# Editing a minibinder against the arginine repressor

Target, the bacterial arginine repressor: MTGERGLTVLSKRSRQQLIRNVVLQQRVGTQLELVNTLRALGCDVTQATVSRDMRELGLKKNRDSMGRPCYTLPDNEQRRDPEAACGRMLREFATAVVHAQNLVVVKSEVGTAPGLGRVIDQLEHELIVGCVAGDDTVLIVTVGTDEAVQVSDYLKKLGG

Starting binder: PDDIRTLEEAVEYLRRQGVNVYKYWGPPFEDREAMFVGALSALFSPGDKELLERVKEIYRREQ

Co-folded model of the target and the binder:
Amino acid sequence: MTGERGLTVLSKRSRQQLIRNVVLQQRVGTQLELVNTLRALGCDVTQATVSRDMRELGLKKNRDSMGRPCYTLPDNEQRRDPEAACGRMLREFATAVVHAQNLVVVKSEVGTAPGLGRVIDQLEHELIVGCVAGDDTVLIVTVGTDEAVQVSDYLKKLGG
Amino acid sequence: PDDIRTLEEAVEYLRRQGVNVYKYWGPPFEDREAMFVGALSALFSPGDKELLERVKEIYRREQ
């Protein structure tokens, strides 16, 4: 259902994820700036809703290097690029990525699987239930058989 | 991208162009709302403004 003319009402989960993405990509100096950005992206929100979302996300008002106010995600959640880190590890050390049923198997150089497992965990991929690393193998459990194909393809693309 | 008529087509177009649509919402997109957020996030910063507006129009029509 469209609330305001041409705008879309998003679920709380999706709206909060979009807020994270905006804050990571752009300096947001005021609540109103965030509201306006979300509306420009086509999302129907009120200032009250965004204010509540910002509190729940733990956004903090800081100052950038030029002294301008900006909202940031809490703690050391300044955006690292976990996909870039995972891609680098896969390119450097992975020797194969395959799937079987709801499992994805990443083979690696001896001794490197624990590091790969850590960067894969840091992706926090919604389709991954979890993984375990041996010495040269990361075994990834996915939510289902089709999802193993998707995760396998995704990891291959990151390492690509 | 003049023939893009669905969110799935928009996401696939971006993927084929090498754009990382999954950066802020991993695959698979569990529903159309996730696809929308993923596409918006991928288009927001580097800015394909024309495709961004088309993605908004596609999603709005389907609501």
């Amino acid at each position: 259902m469209t609330g305001e003319r041409g705008l879309t009402v998003l679920s709380k989960r999706s709206r909060q994820q979009l807020i994270r993405n905006v804050v990571l990509q752009q300096r947001v100096g005021t609540q109103l700036e965030l509201v306006n950005t979300l509306r420009a992206l086509g999302c129907d929100v009120t200032q009250a809703t965004v204010s509540r979302d910002m509190r729940e996300l733990g956004l903090k008002k800081n100052r950038d290097s030029m002294g301008r106010p900006c909202y940031t995600l809490p703690d050391n959640e300044q955006r690292r690029d976990p996909e870039a880190a995972c891609g680098r590890m896969l390119r450097e050390f992975a020797t194969a990525v395959v799937h079987a049923q709801n499992l994805v198997v990443v083979k690696s150089e001896v001794g490197t699987a624990p590091g790969l497992g850590r960067v894969i965990d840091q992706l926090e991929h919604e389709l991954i239930v979890g993984c375990v690393a041996g010495d040269d193998t990361v075994l990834i459990v996915t939510v289902g058989t089709d999802e193993a194909v998707q995760v396998s393809d995704y990891l291959k693309k990151l390492g690509g | 991208p003049d023939d893009i008529r669905t969110l799935e087509e928009a996401v696939e177009y971006l993927r084929r162009q090498g754009v990382n649509v999954y950066k802020y919402w991993g695959p698979p997109f569990e529903d159309r709302e996730a696809m929308f957020v993923g596409a918006l996030s991928a288009l927001f910063s580097p800015g394909d403004k024309e495709l961004l507006e088309r993605v908004k129009e596609i999603y709005r029509r389907e609501q």

Every structure here, and every gain, loss or tie in binding, is computed rather than measured.

## Tyr24→Gln

Problem: The binder's loop residue Tyr24 rests against target Asn21 and Gln25, and its backbone hydrogen-bonds to target Gln17. Does Tyr24→Gln reduce predicted affinity?

Solution: Yes, predicted affinity decreases. The variant cannot be placed reliably on the target, perhaps because a flexible glutamine supports the loop less well than a ring. The starting binder remains the parent sequence, the best so far and the basis for further edits.

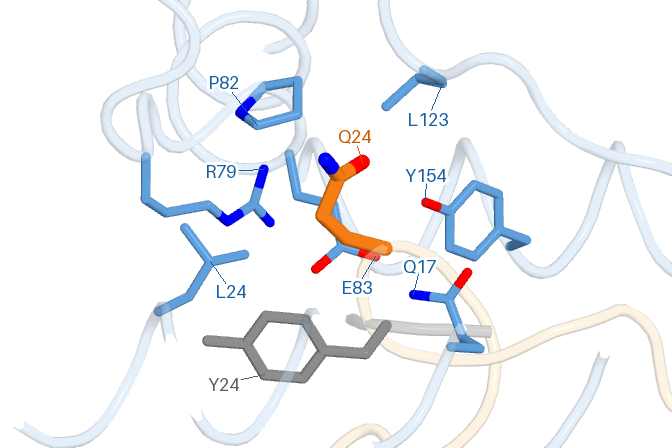
Tyr24→Gln overlaid on the parent's pose, with the old side chain gray, the new one orange and target residues, including Gln17, Leu24 and Arg79, blue. Throughout, dashed lines are the polar contacts of just the one model drawn; a bond that most other predictions lack is treated as absent in the text.

## Ala39→Leu

Problem: Binder Ala39, in helix 2, makes no lasting target contact. What is the predicted effect of Ala39→Leu on binding?

Solution: Positive, and the edit joins the parent sequence. Leucine has no lasting contact either, but the binder repositions, so the larger side chain may act through packing within the binder.

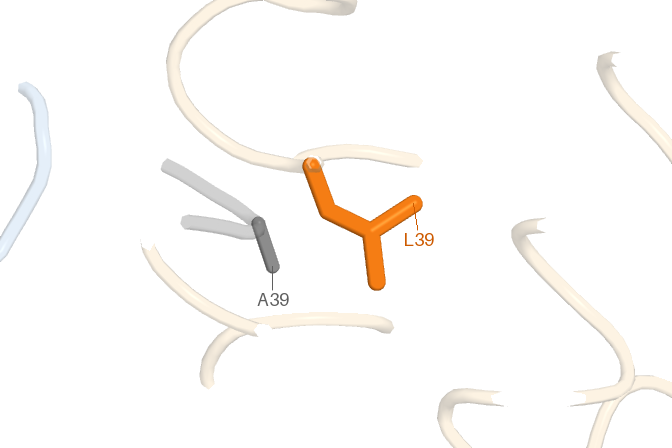
Ala39→Leu, with no target residue near enough to draw.

## Tyr24→Phe and Phe44→Tyr

Problem: Binder Tyr24 contacts target Gln17, Asn21 and Gln25, while the binder's loop residue Phe44 lies against target Val22, Gln25, Gln26, Thr37 and Leu41. Is modelled binding weaker or stronger with Tyr24→Phe and Phe44→Tyr?

Solution: Much weaker in the prediction, with no dependable bound arrangement. One ring loses a hydroxyl and the other gains one, and either change could be responsible.

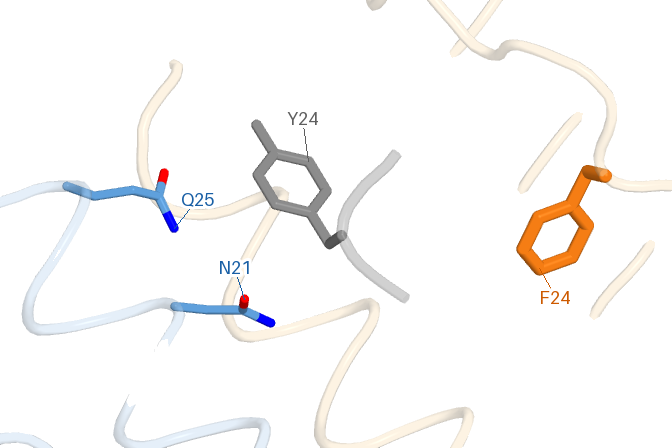
Tyr24→Phe overlaid on the parent's pose, beside target Asn21 and Gln25.

## Glu33→Asp and Phe44→Leu

Problem: Binder Glu33, in helix 2, touches target Leu10 and hydrogen-bonds to Ser11 and Ser14. Binder Phe44 covers the patch around target Val22. What happens to affinity with Glu33→Asp and Phe44→Leu?

Solution: Predicted affinity falls. Asp33 only grazes the serines, suggesting that it is too short, and Leu44 retains just target Val22, Gln25 and Leu41. The binder shifts, bringing its Val37 against target Gln17 while its Tyr24 and Trp25 lose contacts. Neither edit can be singled out.

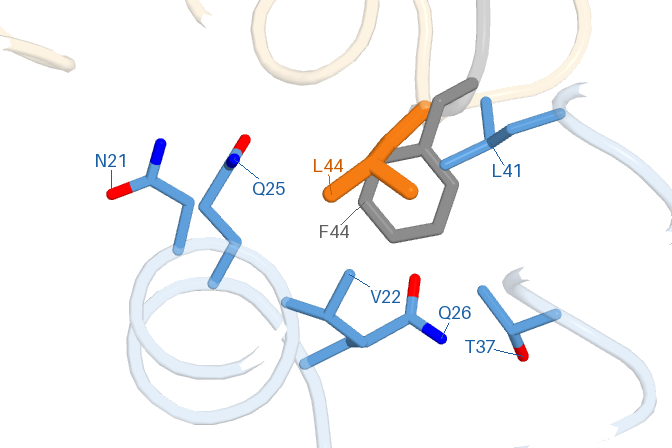
Phe44→Leu among target Asn21, Val22, Gln25, Gln26, Thr37 and Leu41.

## Pro28→Leu and Val37→Tyr

Problem: The binder's loop residue Pro28 has no regular target partner, whereas its Val37, in helix 2, sits against target Leu10, Ser14 and Leu18. Where does the variant with Pro28→Leu and Val37→Tyr stand relative to the parent sequence?

Solution: Far behind in predicted binding, and its placement is uncertain. Tyrosine probably crowds the valine's site, though losing proline could also loosen the loop.

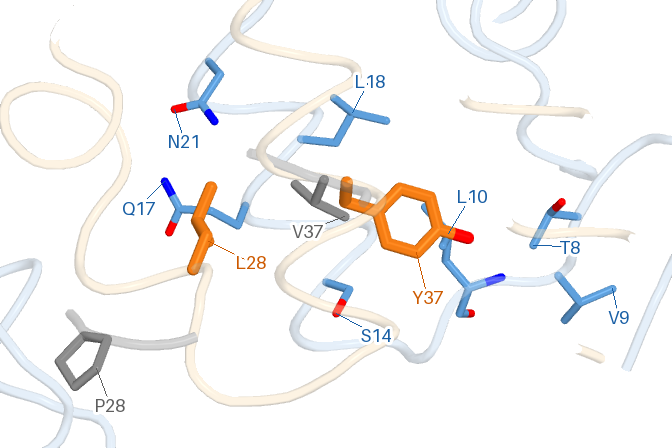
Val37→Tyr and Pro28→Leu overlaid on the parent's pose, with target residues including Leu10, Ser14 and Leu18.

## Glu30→Asp and Phe36→Leu

Problem: The binder's loop residue Glu30 forms a salt bridge with target Arg13, and its Phe36, in helix 2, covers target Thr8 and Leu10. Do Glu30→Asp and Phe36→Leu reduce affinity?

Solution: Yes, predicted affinity drops sharply. The salt bridge disappears, Leu36 merely brushes target Leu10, and binder Tyr24 and Trp25 lose contacts as the pose changes. Either replacement may lack the necessary reach.

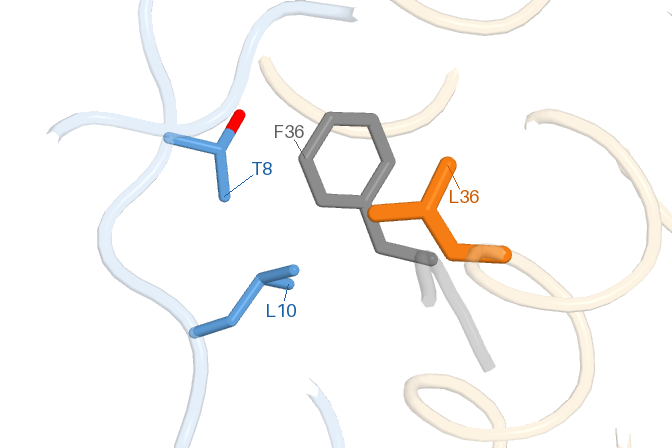
Phe36→Leu beside target Thr8 and Leu10.

## Arg15→Met

Problem: Binder Arg15, in helix 1, has no persistent target contact. How does Arg15→Met affect predicted binding?

Solution: Neutral, and the parent sequence stays. Methionine also lacks a persistent contact, which may explain the tolerance. The binder moves and its Tyr24 loses a backbone hydrogen bond to target Asn21, at no evident cost.

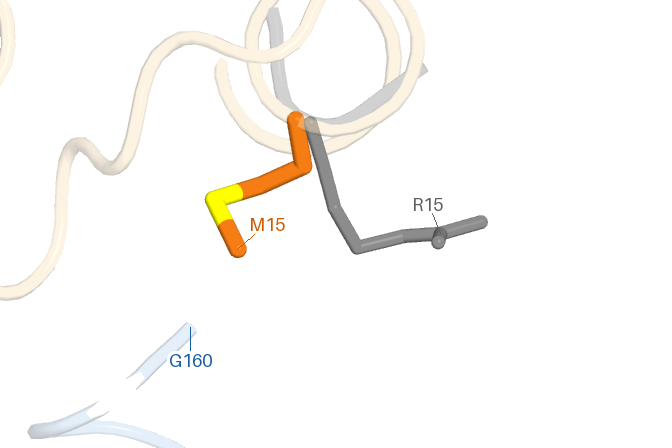
Arg15→Met, with the parent overlaid on the new pose and target Gly160 drawn.

## Arg15→Met and Gly38→Ala

Problem: Neither binder Arg15 nor Gly38, in helix 2, consistently touches the target. What happens to affinity when Arg15→Met and Gly38→Ala come together?

Solution: Predicted affinity rises, and both edits are carried forward. The pose changes, though neither new residue gains a lasting contact. Since Arg15→Met alone is neutral, Gly38→Ala is the likely contributor, perhaps because alanine stabilizes a helix better than glycine.

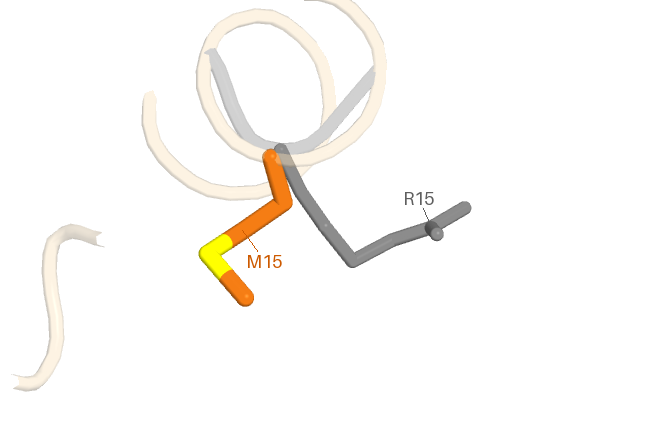
Arg15→Met, with the parent overlaid on the new pose and no target residue within drawing range.

## Glu33→Phe

Problem: Binder Glu33 lies against target Leu10 and hydrogen-bonds to the Ser11 backbone and the Ser11 and Ser14 side chains. Is binding weaker or stronger with Glu33→Phe?

Solution: Predicted binding is far weaker, and no convincing pose emerges. A phenyl ring cannot replace the carboxylate's hydrogen bonds, so this edit probably removes a polar anchor.

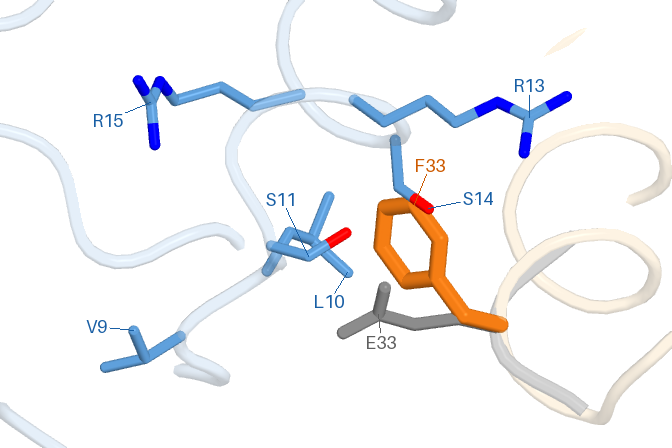
Glu33→Phe overlaid on the parent's pose, with target residues including Leu10, Ser11 and Ser14.

## Glu33→Phe and Phe44→Arg

Problem: Binder Glu33 bonds to target Ser11 and Ser14, and binder Phe44 covers the patch including target Val22 and Leu41. What happens to affinity with Glu33→Phe and Phe44→Arg?

Solution: Computed affinity falls steeply, leaving the binder's position unresolved. Glu33→Phe does this by itself, so arginine evidently offers no rescue, but its own effect is unknown.

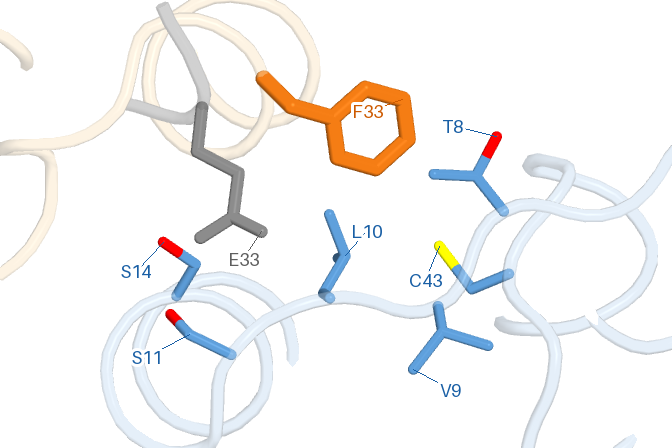
Glu33→Phe overlaid on the parent's pose, near target residues including Thr8, Ser11 and Ser14.

## Phe44→Ala and Lys56→Arg

Problem: Binder Phe44 touches target Val22, Gln25, Gln26, Thr37 and Leu41. Binder Lys56, in helix 3, meets target Leu41 and hydrogen-bonds to the Ala40 backbone. Where do Phe44→Ala and Lys56→Arg put the variant relative to the parent sequence?

Solution: Ahead in predicted binding, so both edits are kept. Ala44 touches only target Leu41, while Arg56 lies against target Leu41 and Gly42 without the hydrogen bond. The ring appears dispensable in this pairing, but the contacts do not explain the gain, and neither edit is tested alone.

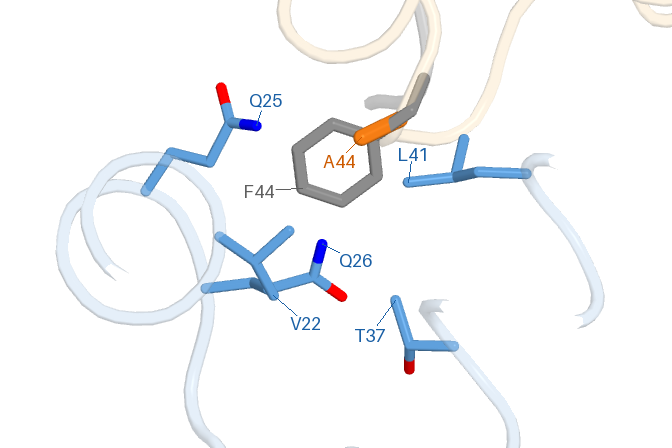
Phe44→Ala with target Val22, Gln25, Gln26, Thr37 and Leu41.

## Gln17→Arg

Problem: The binder's own Gln17, in helix 1, has no stable target contact. Does Gln17→Arg reduce affinity?

Solution: No, predicted affinity seems steady, and the edit is not retained. Arginine finds no stable partner either, so its charge probably matters little here.

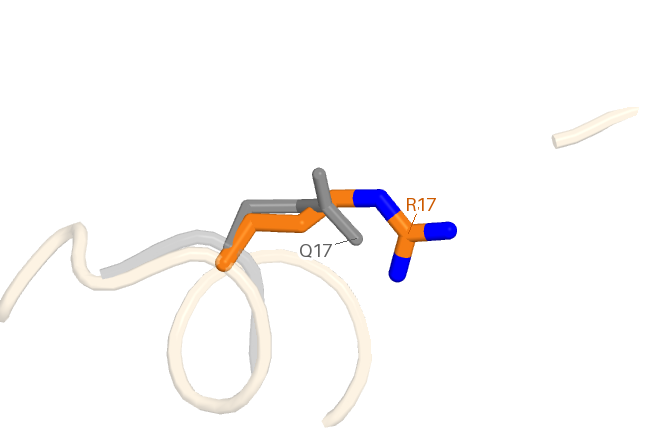
Binder Gln17→Arg, with the parent overlaid on the new pose and no target residue close enough to show.

## Glu30→Tyr and Arg56→Ser

Problem: Binder Glu30 pairs with target Arg13, and binder Arg56 rests on target Leu41 and Gly42. What is the predicted effect of Glu30→Tyr with Arg56→Ser on binding?

Solution: Negative. In the altered pose, Tyr30 holds no lasting contact and Ser56 scarcely reaches target Leu41. The cost may come from the lost charge pair, the reduced packing or both.

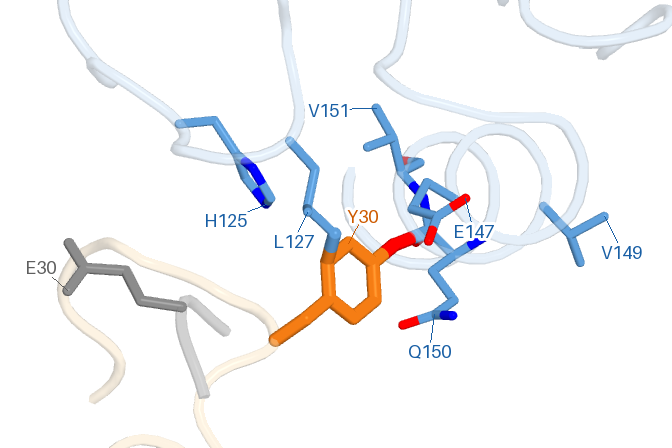
Glu30→Tyr, with the parent overlaid on the new pose, near target residues including His125, Leu127 and Glu147.

## Val37→Met

Problem: Binder Val37 nestles against target Leu10, Ser14 and Leu18. Is binding weaker or stronger with Val37→Met?

Solution: Modelled binding is much weaker. Methionine touches the same residues, but the binder is displaced. The site seems to suit a compact side chain, so hydrophobicity alone is probably not enough.

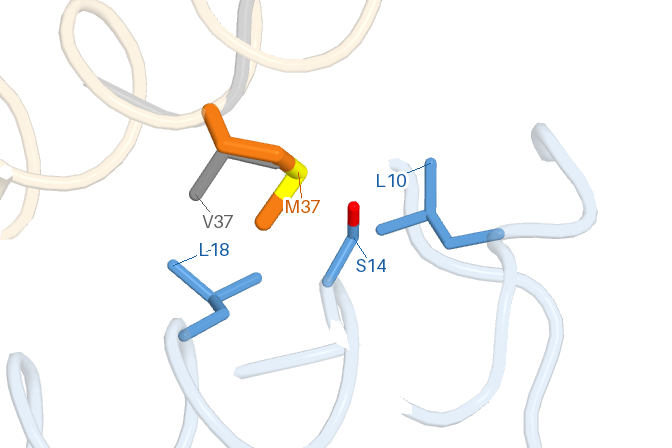
Val37→Met, with the parent overlaid on the new pose, beside target Leu10, Ser14 and Leu18.

## Tyr24→Ile and Leu52→Phe

Problem: Binder Tyr24 now hydrogen-bonds to target Gln25 and, through its backbone, to target Asn21. Binder Leu52, in helix 3, touches target Leu41. What happens to affinity with Tyr24→Ile and Leu52→Phe?

Solution: Predicted affinity plunges, and the docking is unreliable. Isoleucine cannot supply tyrosine's side-chain hydrogen bond, and phenylalanine may crowd target Leu41, but their effects cannot be separated.

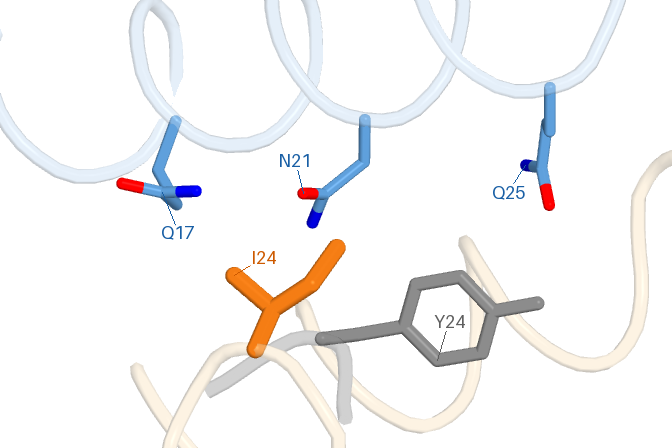
Tyr24→Ile overlaid on the parent's pose, with target Gln17, Asn21 and Gln25.

## Glu33→Leu and Ser41→Leu

Problem: Binder Glu33 bonds to target Ser11 and Ser14. Binder Ser41, in helix 2, hydrogen-bonds to target Asn21 and, through its backbone, to target Gln25. Where does the variant with Glu33→Leu and Ser41→Leu stand against the parent sequence?

Solution: Far behind in computed binding, with no trustworthy pose. Both edits put hydrocarbon where a side chain made hydrogen bonds, probably leaving polar target groups without partners.

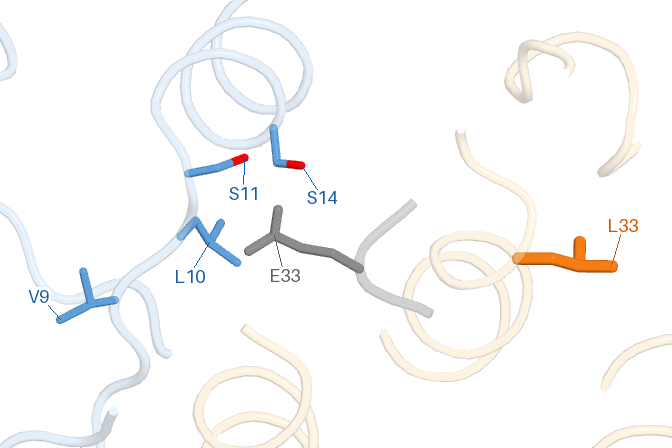
Glu33→Leu overlaid on the parent's pose, with target Val9, Leu10, Ser11 and Ser14.

## Trp25→Tyr and Val37→Ile

Problem: The binder's loop residue Trp25 spans target Arg13, Ser14 and Gln17, and its Val37 meets target Leu10, Ser14 and Leu18. Do Trp25→Tyr and Val37→Ile reduce affinity?

Solution: Yes, predicted affinity decreases. Tyr25 reaches only target Gln17, Ile37 keeps valine's partners, and binder Tyr24 loses its hydrogen bonds to target Asn21 and Gln25. The smaller ring may support the loop less well, though isoleucine's added bulk could also contribute.

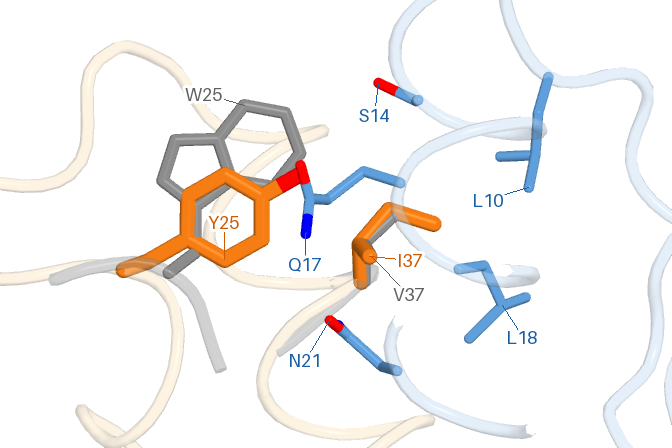
Val37→Ile and Trp25→Tyr, with the parent overlaid on the new pose, near target residues including Ser14, Gln17 and Leu18.

## Ser41→Ala and Arg56→Ile

Problem: Binder Ser41 hydrogen-bonds to target Asn21 and Gln25, while binder Arg56 lies along target Leu41 and Gly42. What is the predicted effect of Ser41→Ala with Arg56→Ile on binding?

Solution: Strongly negative. Ala41 keeps the backbone bond to target Gln25 and still touches Asn21, but no longer hydrogen-bonds to it. Ile56 reaches only target Leu41. The missing hydroxyl and the shorter reach are both plausible causes.

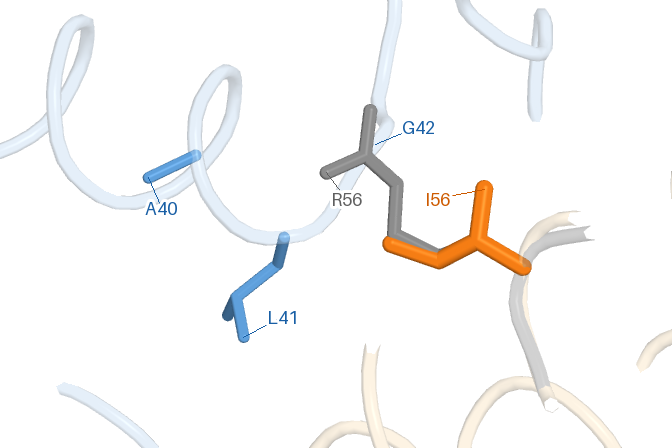
Arg56→Ile, with the parent overlaid on the new pose, beside target Ala40, Leu41 and Gly42.

## Tyr24→Gln and Leu52→Ile

Problem: Binder Tyr24 bonds to target Asn21 and Gln25, and binder Leu52 leans on target Leu41. Is binding weaker or stronger with Tyr24→Gln and Leu52→Ile?

Solution: Binding is predicted to be far weaker. Ile52 still meets target Leu41, but Gln24 has no lasting contact, and binder Trp25 leaves target Arg13, Ser14 and Gln17 as the pose moves. Tyr24→Gln also hurts by itself in the starting binder, suggesting that tyrosine helps seat this loop, though Leu52→Ile may add to the loss.

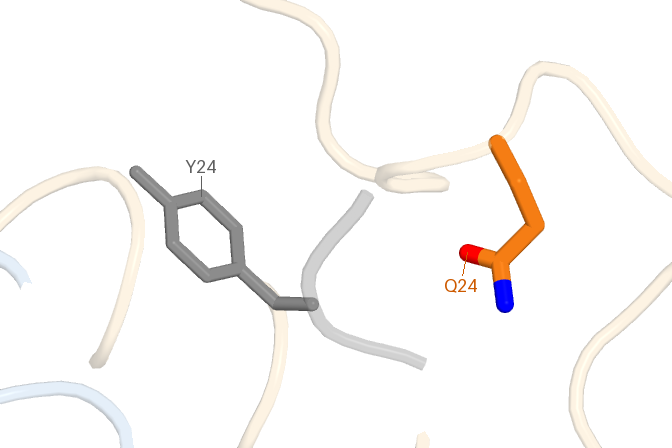
Tyr24→Gln, with the parent overlaid on the new pose and no target residue near enough to appear.

## The resulting binder

The best design overall is: PDDIRTLEEAVEYLMRQGVNVYKYWGPPFEDREAMFVALLSALASPGDKELLERVREIYRREQ

It carries Arg15→Met, Gly38→Ala, Ala39→Leu, Phe44→Ala and Lys56→Arg. Its predicted binding is far better than the starting binder's, and its interface is modelled with confidence.

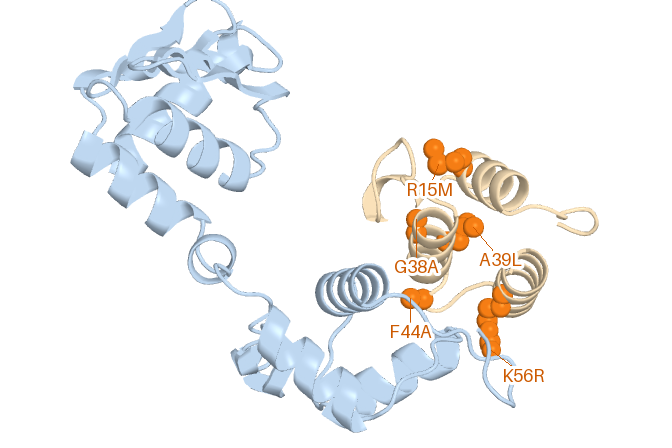
The whole final complex, with the target pale blue, the binder pale orange and side chains that differ from the start as orange spheres.

## What this target wants from a binder

The predictions most clearly favor glutamate at binder position 33, hydrogen-bonding to target Ser11 and Ser14, compact valine at 37 against target Leu10 and Leu18, and tyrosine at 24 beside target Asn21 and Gln25.

Paired edits give less direct support to the binder's broad Trp25 over target Arg13, Ser14 and Gln17, its acidic Glu30 opposite target Arg13, its aromatic Phe36 on target Thr8 and Leu10, and its small, polar Ser41 at target Asn21. Around target Leu41, the favored binder combination is a small Ala44, a hydrophobic Leu52 and a long Arg56. The binder's helix-friendly Ala38 and Leu39 appear to help without lasting target contact.

The predictions argue against hydrophobic replacements at binder position 33, larger side chains at 37 and replacing Tyr24. More tentatively, they disfavor shorter side chains at 30, 33, 36 and 56.